# A minibinder against a Pseudomonas ASCH domain-containing protein

A helical tryptophan was the landmark of this site on an ASCH domain-containing protein from Pseudomonas, offering its broad ring beside a stretch of hydrophobic strand residues. All structures and binding effects described here were predicted by computation, and none was measured.

Target sequence: MTLEYLAQLLHDHFQPKARDITRFAGTGCSFEDWFNWEQFSAFTAKGFECQPKPAYRTVFEQHELALLGDLIIYGKEGTPWLVETSLVHGYTQDKWRAKIIADREKLQRAEGTGVRKVQLLLMCSDAEQYLQKTWAYWFEAMPFWSTPDAITCFGDGEQGEVCMLFWQVQ

Starting binder sequence: MVEEFVEIVREVLEEEGLDLDDFEDAIERIREEAEEEGGDSLSPKEFRRIVFKQRGYFFIISPFLFFKILEKLLKRAEEFKAAR

Folding the sequences together gives this model.
């Protein structure tokens, strides 16, 4: 499994759900748990072993890491993939930046060599007005950010627009 | 190779209904950096990185549109190289 395969698999699963995603975002409530369970469903439907809420101490064999992740996907003969997801929608304002930073720091603290670490950012169109004012500055203000390693976008102006941005974290 | 990738930028911007006059400086910076970083050997992923680096010139469009454009640029650049 490659990052491109992972991104395409999630694209195919979530593309028909673009309207649901933007409606959930419009409530102002977090839907991260739903999104993580949907990722679980997408990967298991393709025959991958997955575990929600993996313990970092177990995954990285680092006893001191008292942290939980969002999802781990085990390749049939490949390196496991740990995915941390952050949501960006208009209700949460600057709170999404703090969540994204915290998730990056979690991934960077885990230095085990056998696990591919992915940060996934889900952006929904209800955040567009807020994001449009700050998005380029936001990326410039966080020097640990690079060009996303994979990008997939779907939906439209009627259903709502969704972008998923992926980084492999070292 | 750089001019073909730059033409792909123009084509994608026009397809999205954008006025090329608004992006002339961005396009020129992209061309300059693409020549410096790889010229004829530039990969599609390297080209996308160069366009992302110039994101400051794209403040007038939404981030959703910008990332949609980035993905289209990569796919077309990959198709162009695969056809060669």
């Amino acid at each position: 499994m490659t990052l491109e395969y992972l991104a395409q698999l999630l694209h195919d699963h979530f593309q028909p759900k673009a309207r649901d995603i933007t409606r959930f975002a419009g409530t102002g409530c977090s839907f991260e748990d739903w999104f993580n369970w949907e990722q679980f469903s997408a990967f298991t439907a393709k025959g991958f072993e997955c575990q929600p809420k993996p313990a970092y101490r177990t995954v990285f064999e680092q006893h001191e890491l008292a942290l939980l992740g969002d999802l781990i996907i085990y390749g049939k003969e490949g390196t496991p993939w740990l995915v941390e997801t952050s949501l960006v929608h208009g209700y949460t304002q600057d709170k999404w930046r703090a969540k994204i930073i915290a998730d990056r720091e979690k991934l960077q603290r885990a230095e085990g060599t056998g696990v591919r670490k992915v940060q996934l950012l889900l952006m929904c169109s209800d955040a567009e007005q807020y994001l449009q004012k700050t998005w380029a500055y936001w990326f410039e203000a966080m020097p640990f950010w690079s060009t996303p390693d994979a990008i997939t976008c779907f939906g439209d102006g009627e259903q709502g627009e969704v972008c998923m941005l992926f980084w492999q974290v070292q | 190779m750089v001019e073909e990738f730059v033409e792909i930028v123009r084509e994608v911007l026009e397809e999205e209904g954008l006025d090329l006059d608004d992006f002339e400086d961005a396009i020129e910076r992209i061309r300059e950096e693409a020549e410096e970083e790889g010229g004829d050997s530039l990969s599609p992923k390297e080209f996308r990185r160069i366009v992302f680096k110039q994101r400051g010139y794209f403040f007038i469009i939404s981030p959703f549109l910008f990332f949609k454009i980035l993905e289209k640029l990569l796919k077309r650049a990959e198709e162009f190289k695969a056809a060669r």

The binder had 84 residues, so higher numbers always denote the target. Its fourth helix laid Pro63, Phe64, Phe66 and Phe67 across a surface including the target's Met123, Trp135, Phe139 and Ile151, while its third helix contributed Phe52 and polar contacts. Each variant was made from the best design so far, called the template.

## 1. Phenylalanine 58 to methionine

With this mutation, predicted binding came out about equal to the template's. Both side chains, projecting from helix 3, only grazed the target's Trp135, suggesting that little depended on the ring. The template was kept.

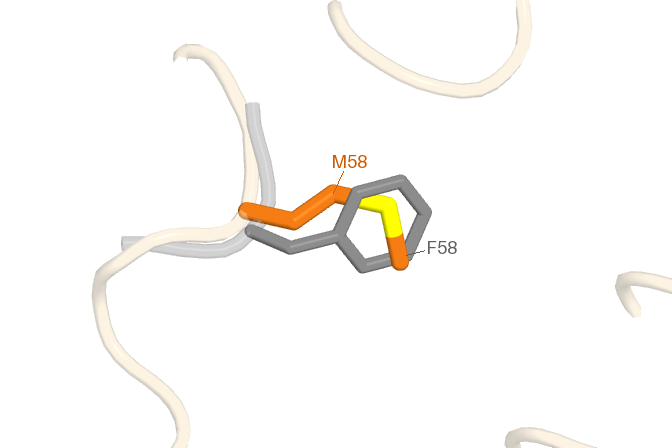
Phenylalanine 58 to methionine, with the old side chain gray and the new orange; target residues, blue in other close-ups, were too distant to draw. The close-ups each come from a single predicted structure, whose polar contacts are dashed; only those that persist from model to model count as bonds in the text.

## 2. Phenylalanine 64 to isoleucine and phenylalanine 66 to leucine

In summary, this pair moved modelled binding in neither direction and was not retained. Ile64 kept the target's Met123 but gave up packing against Glu161 and Cys163. Leu66 added Phe139, and the binder's Lys68 formed a salt bridge with Glu161, so gains and losses may have cancelled.

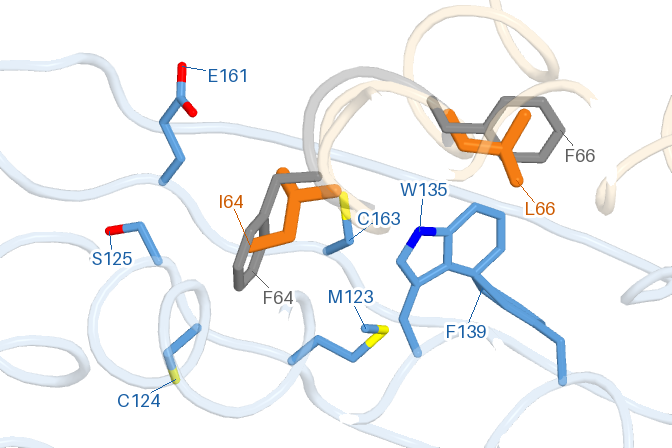
Phenylalanine 64 to isoleucine and phenylalanine 66 to leucine, beside target Met123, Trp135 and Phe139.

## 3. Phenylalanine 66 to tyrosine and phenylalanine 67 to arginine

When these mutations were introduced, predicted binding became far looser, and no reliable bound arrangement emerged. Phe67 had lain against the target's Met123, Phe139, Ile151 and Leu165, where burying a charge would probably be costly, although Tyr66 may have contributed. Both mutations were dropped.

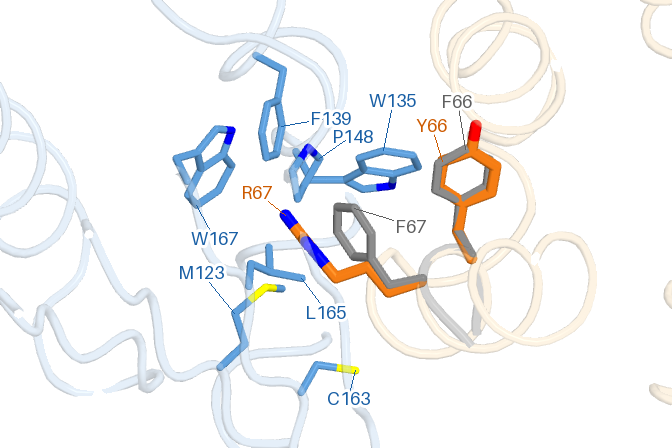
Phenylalanine 66 to tyrosine and phenylalanine 67 to arginine, overlaid on the earlier pose near target Met123, Trp135 and Leu165.

## 4. Arginine 55 to methionine, proline 63 to glycine, phenylalanine 64 to isoleucine and isoleucine 69 to serine

Computed affinity after these changes was greatly reduced, and the variant, which could not be placed with confidence, was discarded. Glycine removed the ring that had met the target's Leu131 and Trp135 and, along with serine, may have weakened helix 4.

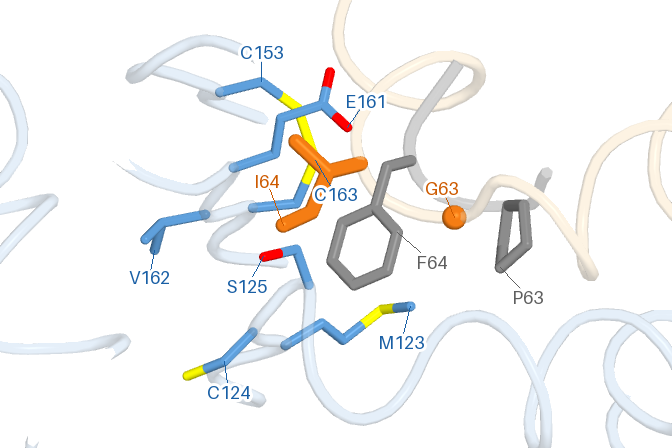
Proline 63 to glycine and phenylalanine 64 to isoleucine, overlaid on the earlier pose near target Met123 and Cys163.

## 5. Phenylalanine 52 to glutamine, proline 63 to glycine, phenylalanine 66 to isoleucine and glutamate 71 to arginine

With this set, modelled binding came out far weaker, and its geometry was uncertain. All four original residues had touched the target, Phe52 at Phe139, Thr147 and Pro148. Lost nonpolar packing was a plausible cause, but no single mutation could be blamed. The template stood.

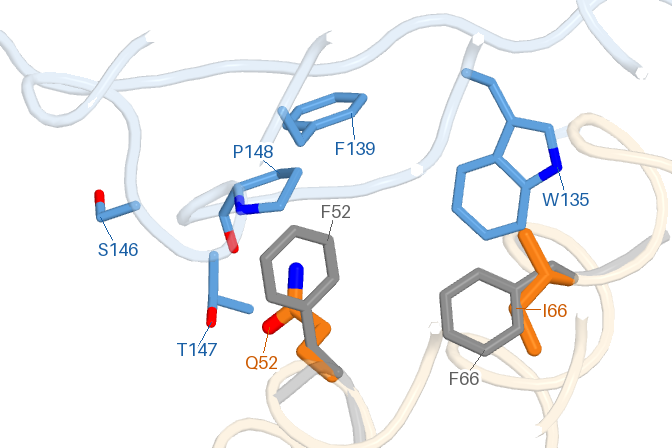
Phenylalanine 52 to glutamine and phenylalanine 66 to isoleucine, overlaid on the earlier pose near target Trp135 and Pro148.

## 6. Arginine 48 to glutamine and proline 63 to isoleucine

The direction of predicted binding was upward, and this variant became the template. Ile63 kept the target's Met123 and Trp135 and reached Phe139, a suitable setting for a larger aliphatic group. Gln48 lost arginine's hydrogen bond to the Asp149 backbone, but the binder's Lys45 took it over. Phe52 gained Trp145 and Phe59 gained Trp135, while Arg55 lost its packing. The two mutations' contributions could not be separated.

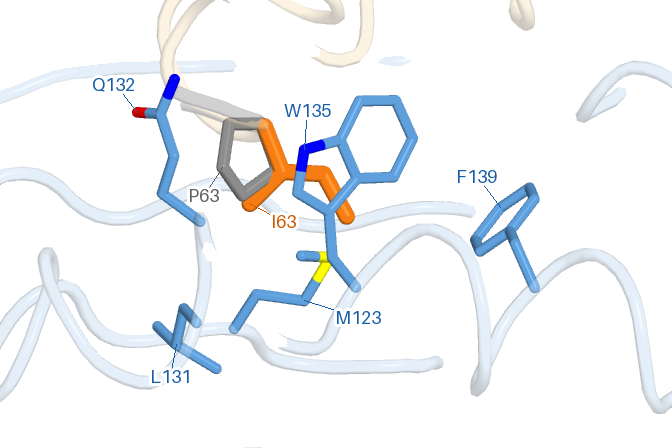
Proline 63 to isoleucine, among target Met123, Trp135 and Phe139.

## 7. Phenylalanine 59 to tyrosine

Expected affinity after this loop mutation was essentially unchanged, and it was not adopted. Tyr59 hydrogen-bonded to the target's Glu140, but the backbone bond from the binder's Ile61 to Trp135 disappeared, perhaps offsetting the gain.

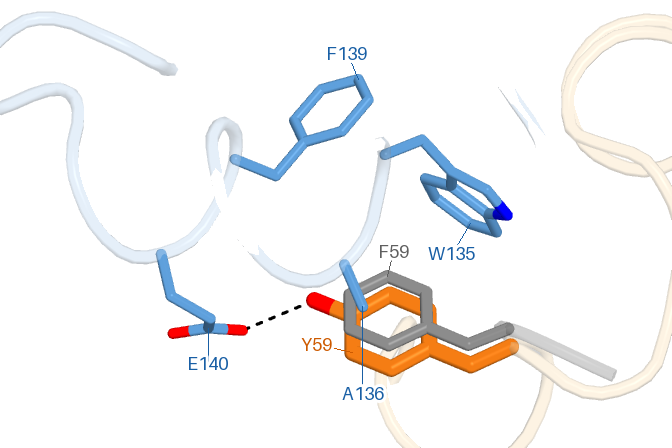
Phenylalanine 59 to tyrosine, beside target Trp135, Ala136 and Glu140.

## 8. Phenylalanine 52 to methionine and isoleucine 63 to valine

Introducing this pair gave looser modelled binding, so the template stayed. Met52 touched the target's Phe139 but retained only Thr147 of the loop from Trp145 to Pro148. The shorter Val63 no longer reached Phe139, and the binder's Phe59 lost its packing too. Thinner hydrophobic coverage was a likely explanation.

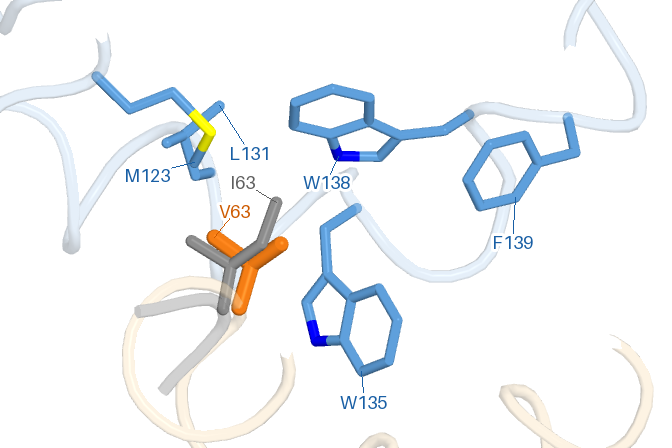
Isoleucine 63 to valine, near target Met123, Trp135 and Phe139.

## 9. Phenylalanine 52 to arginine, isoleucine 63 to leucine, phenylalanine 64 to tyrosine and leucine 70 to alanine

With these mutations, computed binding came out far weaker, without a dependable complex, and none was kept. Arginine put a charge where a ring had met the target's Pro148, and alanine shortened the side chain facing Ile151. Either could have mattered, as could the reshaping near Met123.

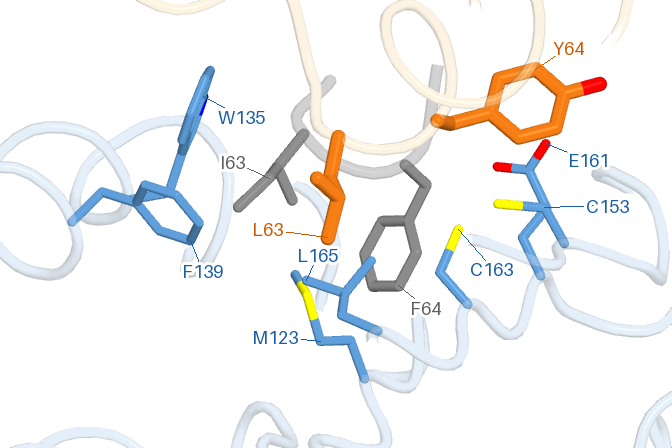
Isoleucine 63 to leucine and phenylalanine 64 to tyrosine, overlaid on the earlier pose near target Met123, Trp135 and Cys163.

## 10. Phenylalanine 67 to glutamate

Predicted binding went steeply downward, leaving no convincing placement, and the variant was rejected. Phe67 had nestled among the target's Met123, Phe139, Pro148, Ile151 and Leu165. This lone mutation suggested that the patch could not compensate for losing the ring and stripping water from a carboxylate.

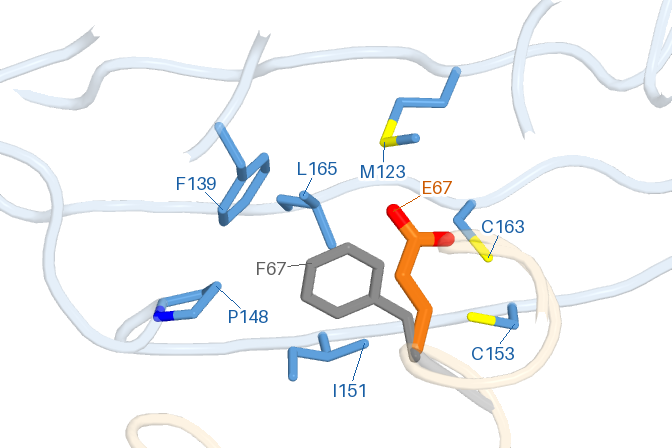
Phenylalanine 67 to glutamate, overlaid on the earlier pose near target Met123, Ile151 and Leu165.

## 11. Phenylalanine 64 to isoleucine

Introduced alone, this mutation gave tighter predicted binding and a new template. Ile64 stayed against the target's Met123, Cys124 and Cys163, and its backbone hydrogen-bonded to Glu128. The binder's Lys68 again paired with Glu161, possibly because the ring had made way. The neutral result in variant 2 may have reflected the accompanying Leu66 or the older template.

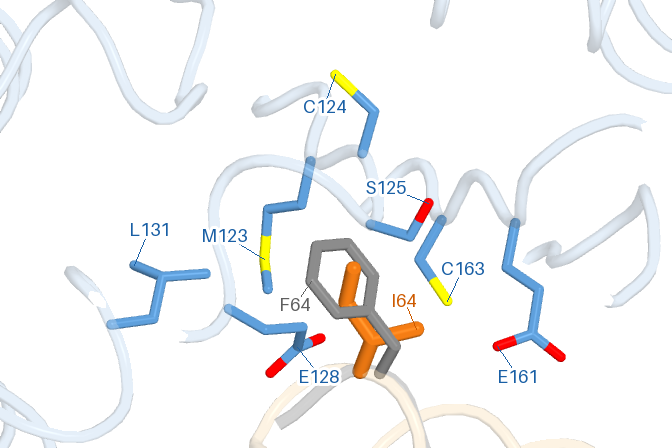
Phenylalanine 64 to isoleucine, beside target Met123, Glu128 and Glu161.

## 12. Arginine 49 to serine

Modelled affinity after this helix 3 mutation was about the same, and the template remained. Serine hydrogen-bonded to the target's Thr147, which arginine had merely brushed. Such a bond may bring little when it replaces bonds to water.

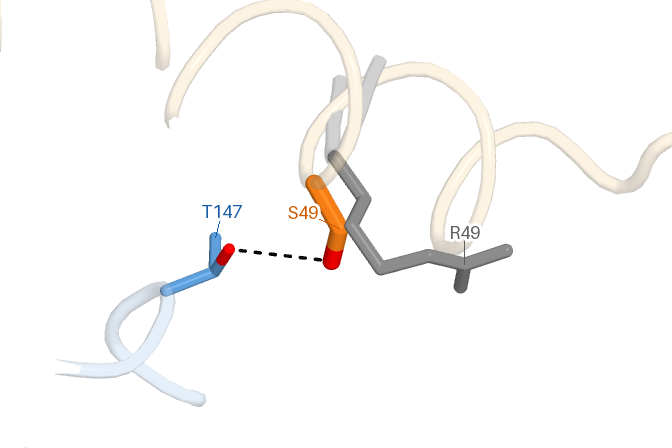
Arginine 49 to serine, next to target Thr147.

## 13. Phenylalanine 66 to isoleucine

With this substitution, expected binding came out weaker, so phenylalanine was retained. Neither side chain touched the target steadily in this template, leaving no direct explanation. The binder's Phe59 lost contact with Phe139, which hinted at an indirect effect.

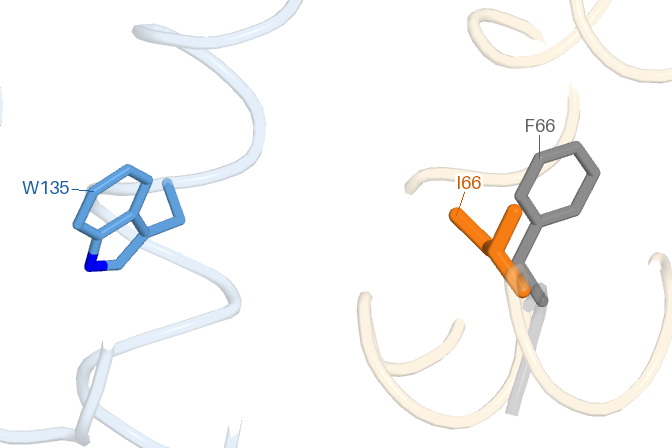
Phenylalanine 66 to isoleucine, near target Trp135.

## 14. Lysine 53 to arginine, arginine 55 to isoleucine, serine 62 to asparagine and isoleucine 64 to tyrosine

The shift in computed binding was sharply downward, with no trustworthy binding mode, and the set was discarded. Of the replaced residues, only Ile64 had firmly engaged the target. A bulky tyrosine may have fitted poorly beside Met123 and Glu128, although it was never tested alone.

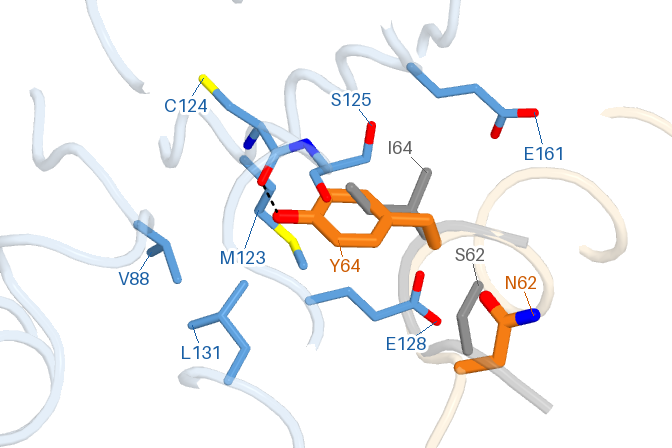
Serine 62 to asparagine and isoleucine 64 to tyrosine, near target Met123, Glu128 and Glu161.

## 15. Phenylalanine 52 to histidine, arginine 55 to methionine, isoleucine 64 to arginine and phenylalanine 67 to leucine

Once these mutations were introduced, predicted binding was far looser and the binder's position unresolved. Three hydrophobic residues facing the target's Pro148 or Met123 had become polar, charged or smaller, which probably eroded the interface core. The template was unchanged.

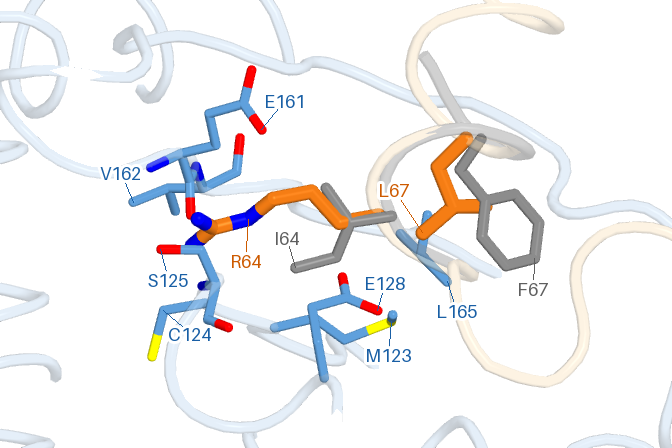
Isoleucine 64 to arginine and phenylalanine 67 to leucine, overlaid on the earlier pose near target Met123, Glu128 and Leu165.

## 16. Arginine 49 to serine, arginine 55 to glutamate, glycine 56 to histidine and phenylalanine 59 to glutamate

Predicted affinity after these mutations was improved, and all four were carried forward. Where Phe59 had rested on the target's Trp135, Ala136 and Phe139, Glu59 kept the first two and hydrogen-bonded to the backbone of Ala136 and Tyr137. Exposed amides at the start of a helix often suit a carboxylate.

Arg55 had only skimmed Phe139, whereas Glu55 lay against Trp135 and hydrogen-bonded to Trp145, despite the like charge of Glu140 nearby. His56 scarcely met the target. Ser49 bonded to Thr147 but had been neutral alone, so the gain probably involved the other mutations.

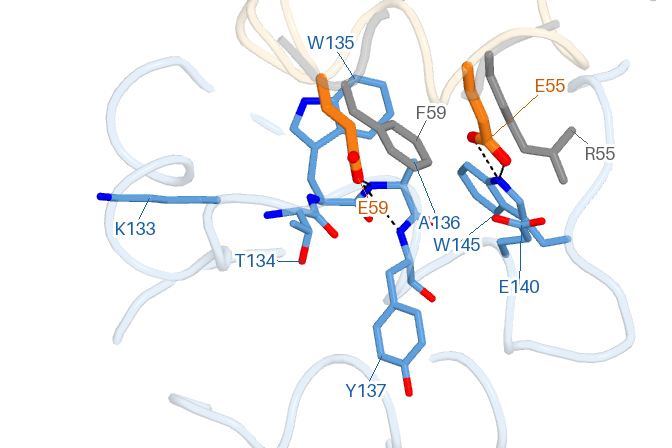
Arginine 55 to glutamate and phenylalanine 59 to glutamate, around target Trp135, Ala136, Tyr137 and Trp145.

## What the target favored

Variant 16 was the best design overall, with a confidently modelled interface and far better predicted binding than the start. It carried Gln48, Ser49, Glu55, His56, Glu59, Ile63 and Ile64.

Final binder sequence: MVEEFVEIVREVLEEEGLDLDDFEDAIERIREEAEEEGGDSLSPKEFQSIVFKQEHYFEIISIILFFKILEKLLKRAEEFKAAR

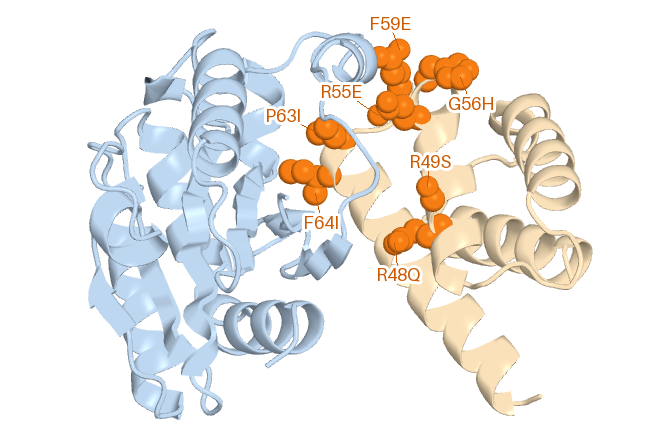
The final complex, with the target pale blue, the binder pale orange and side chains differing from the start as orange spheres.

The predictions favored a hydrophobic core: isoleucines at binder positions 63 and 64 against the target's Met123, the former also meeting Trp135, and aromatic rings at 67, against Ile151 and Leu165, and at 52, along the Trp145 to Pro148 loop. Phenylalanine was also preferred to isoleucine at 66.

Around that core, they favored polar groups with specific partners, including binder lysines at 45 and 68 opposite the target's Glu4 and Glu161, and glutamates at 55 and 59, tested only in combination, near Trp135. An extra hydrogen bond did not by itself ensure a gain. The clearest thing to avoid was a charge at 67, followed by combinations that shrank residue 63 or put polar side chains at 52 or 64.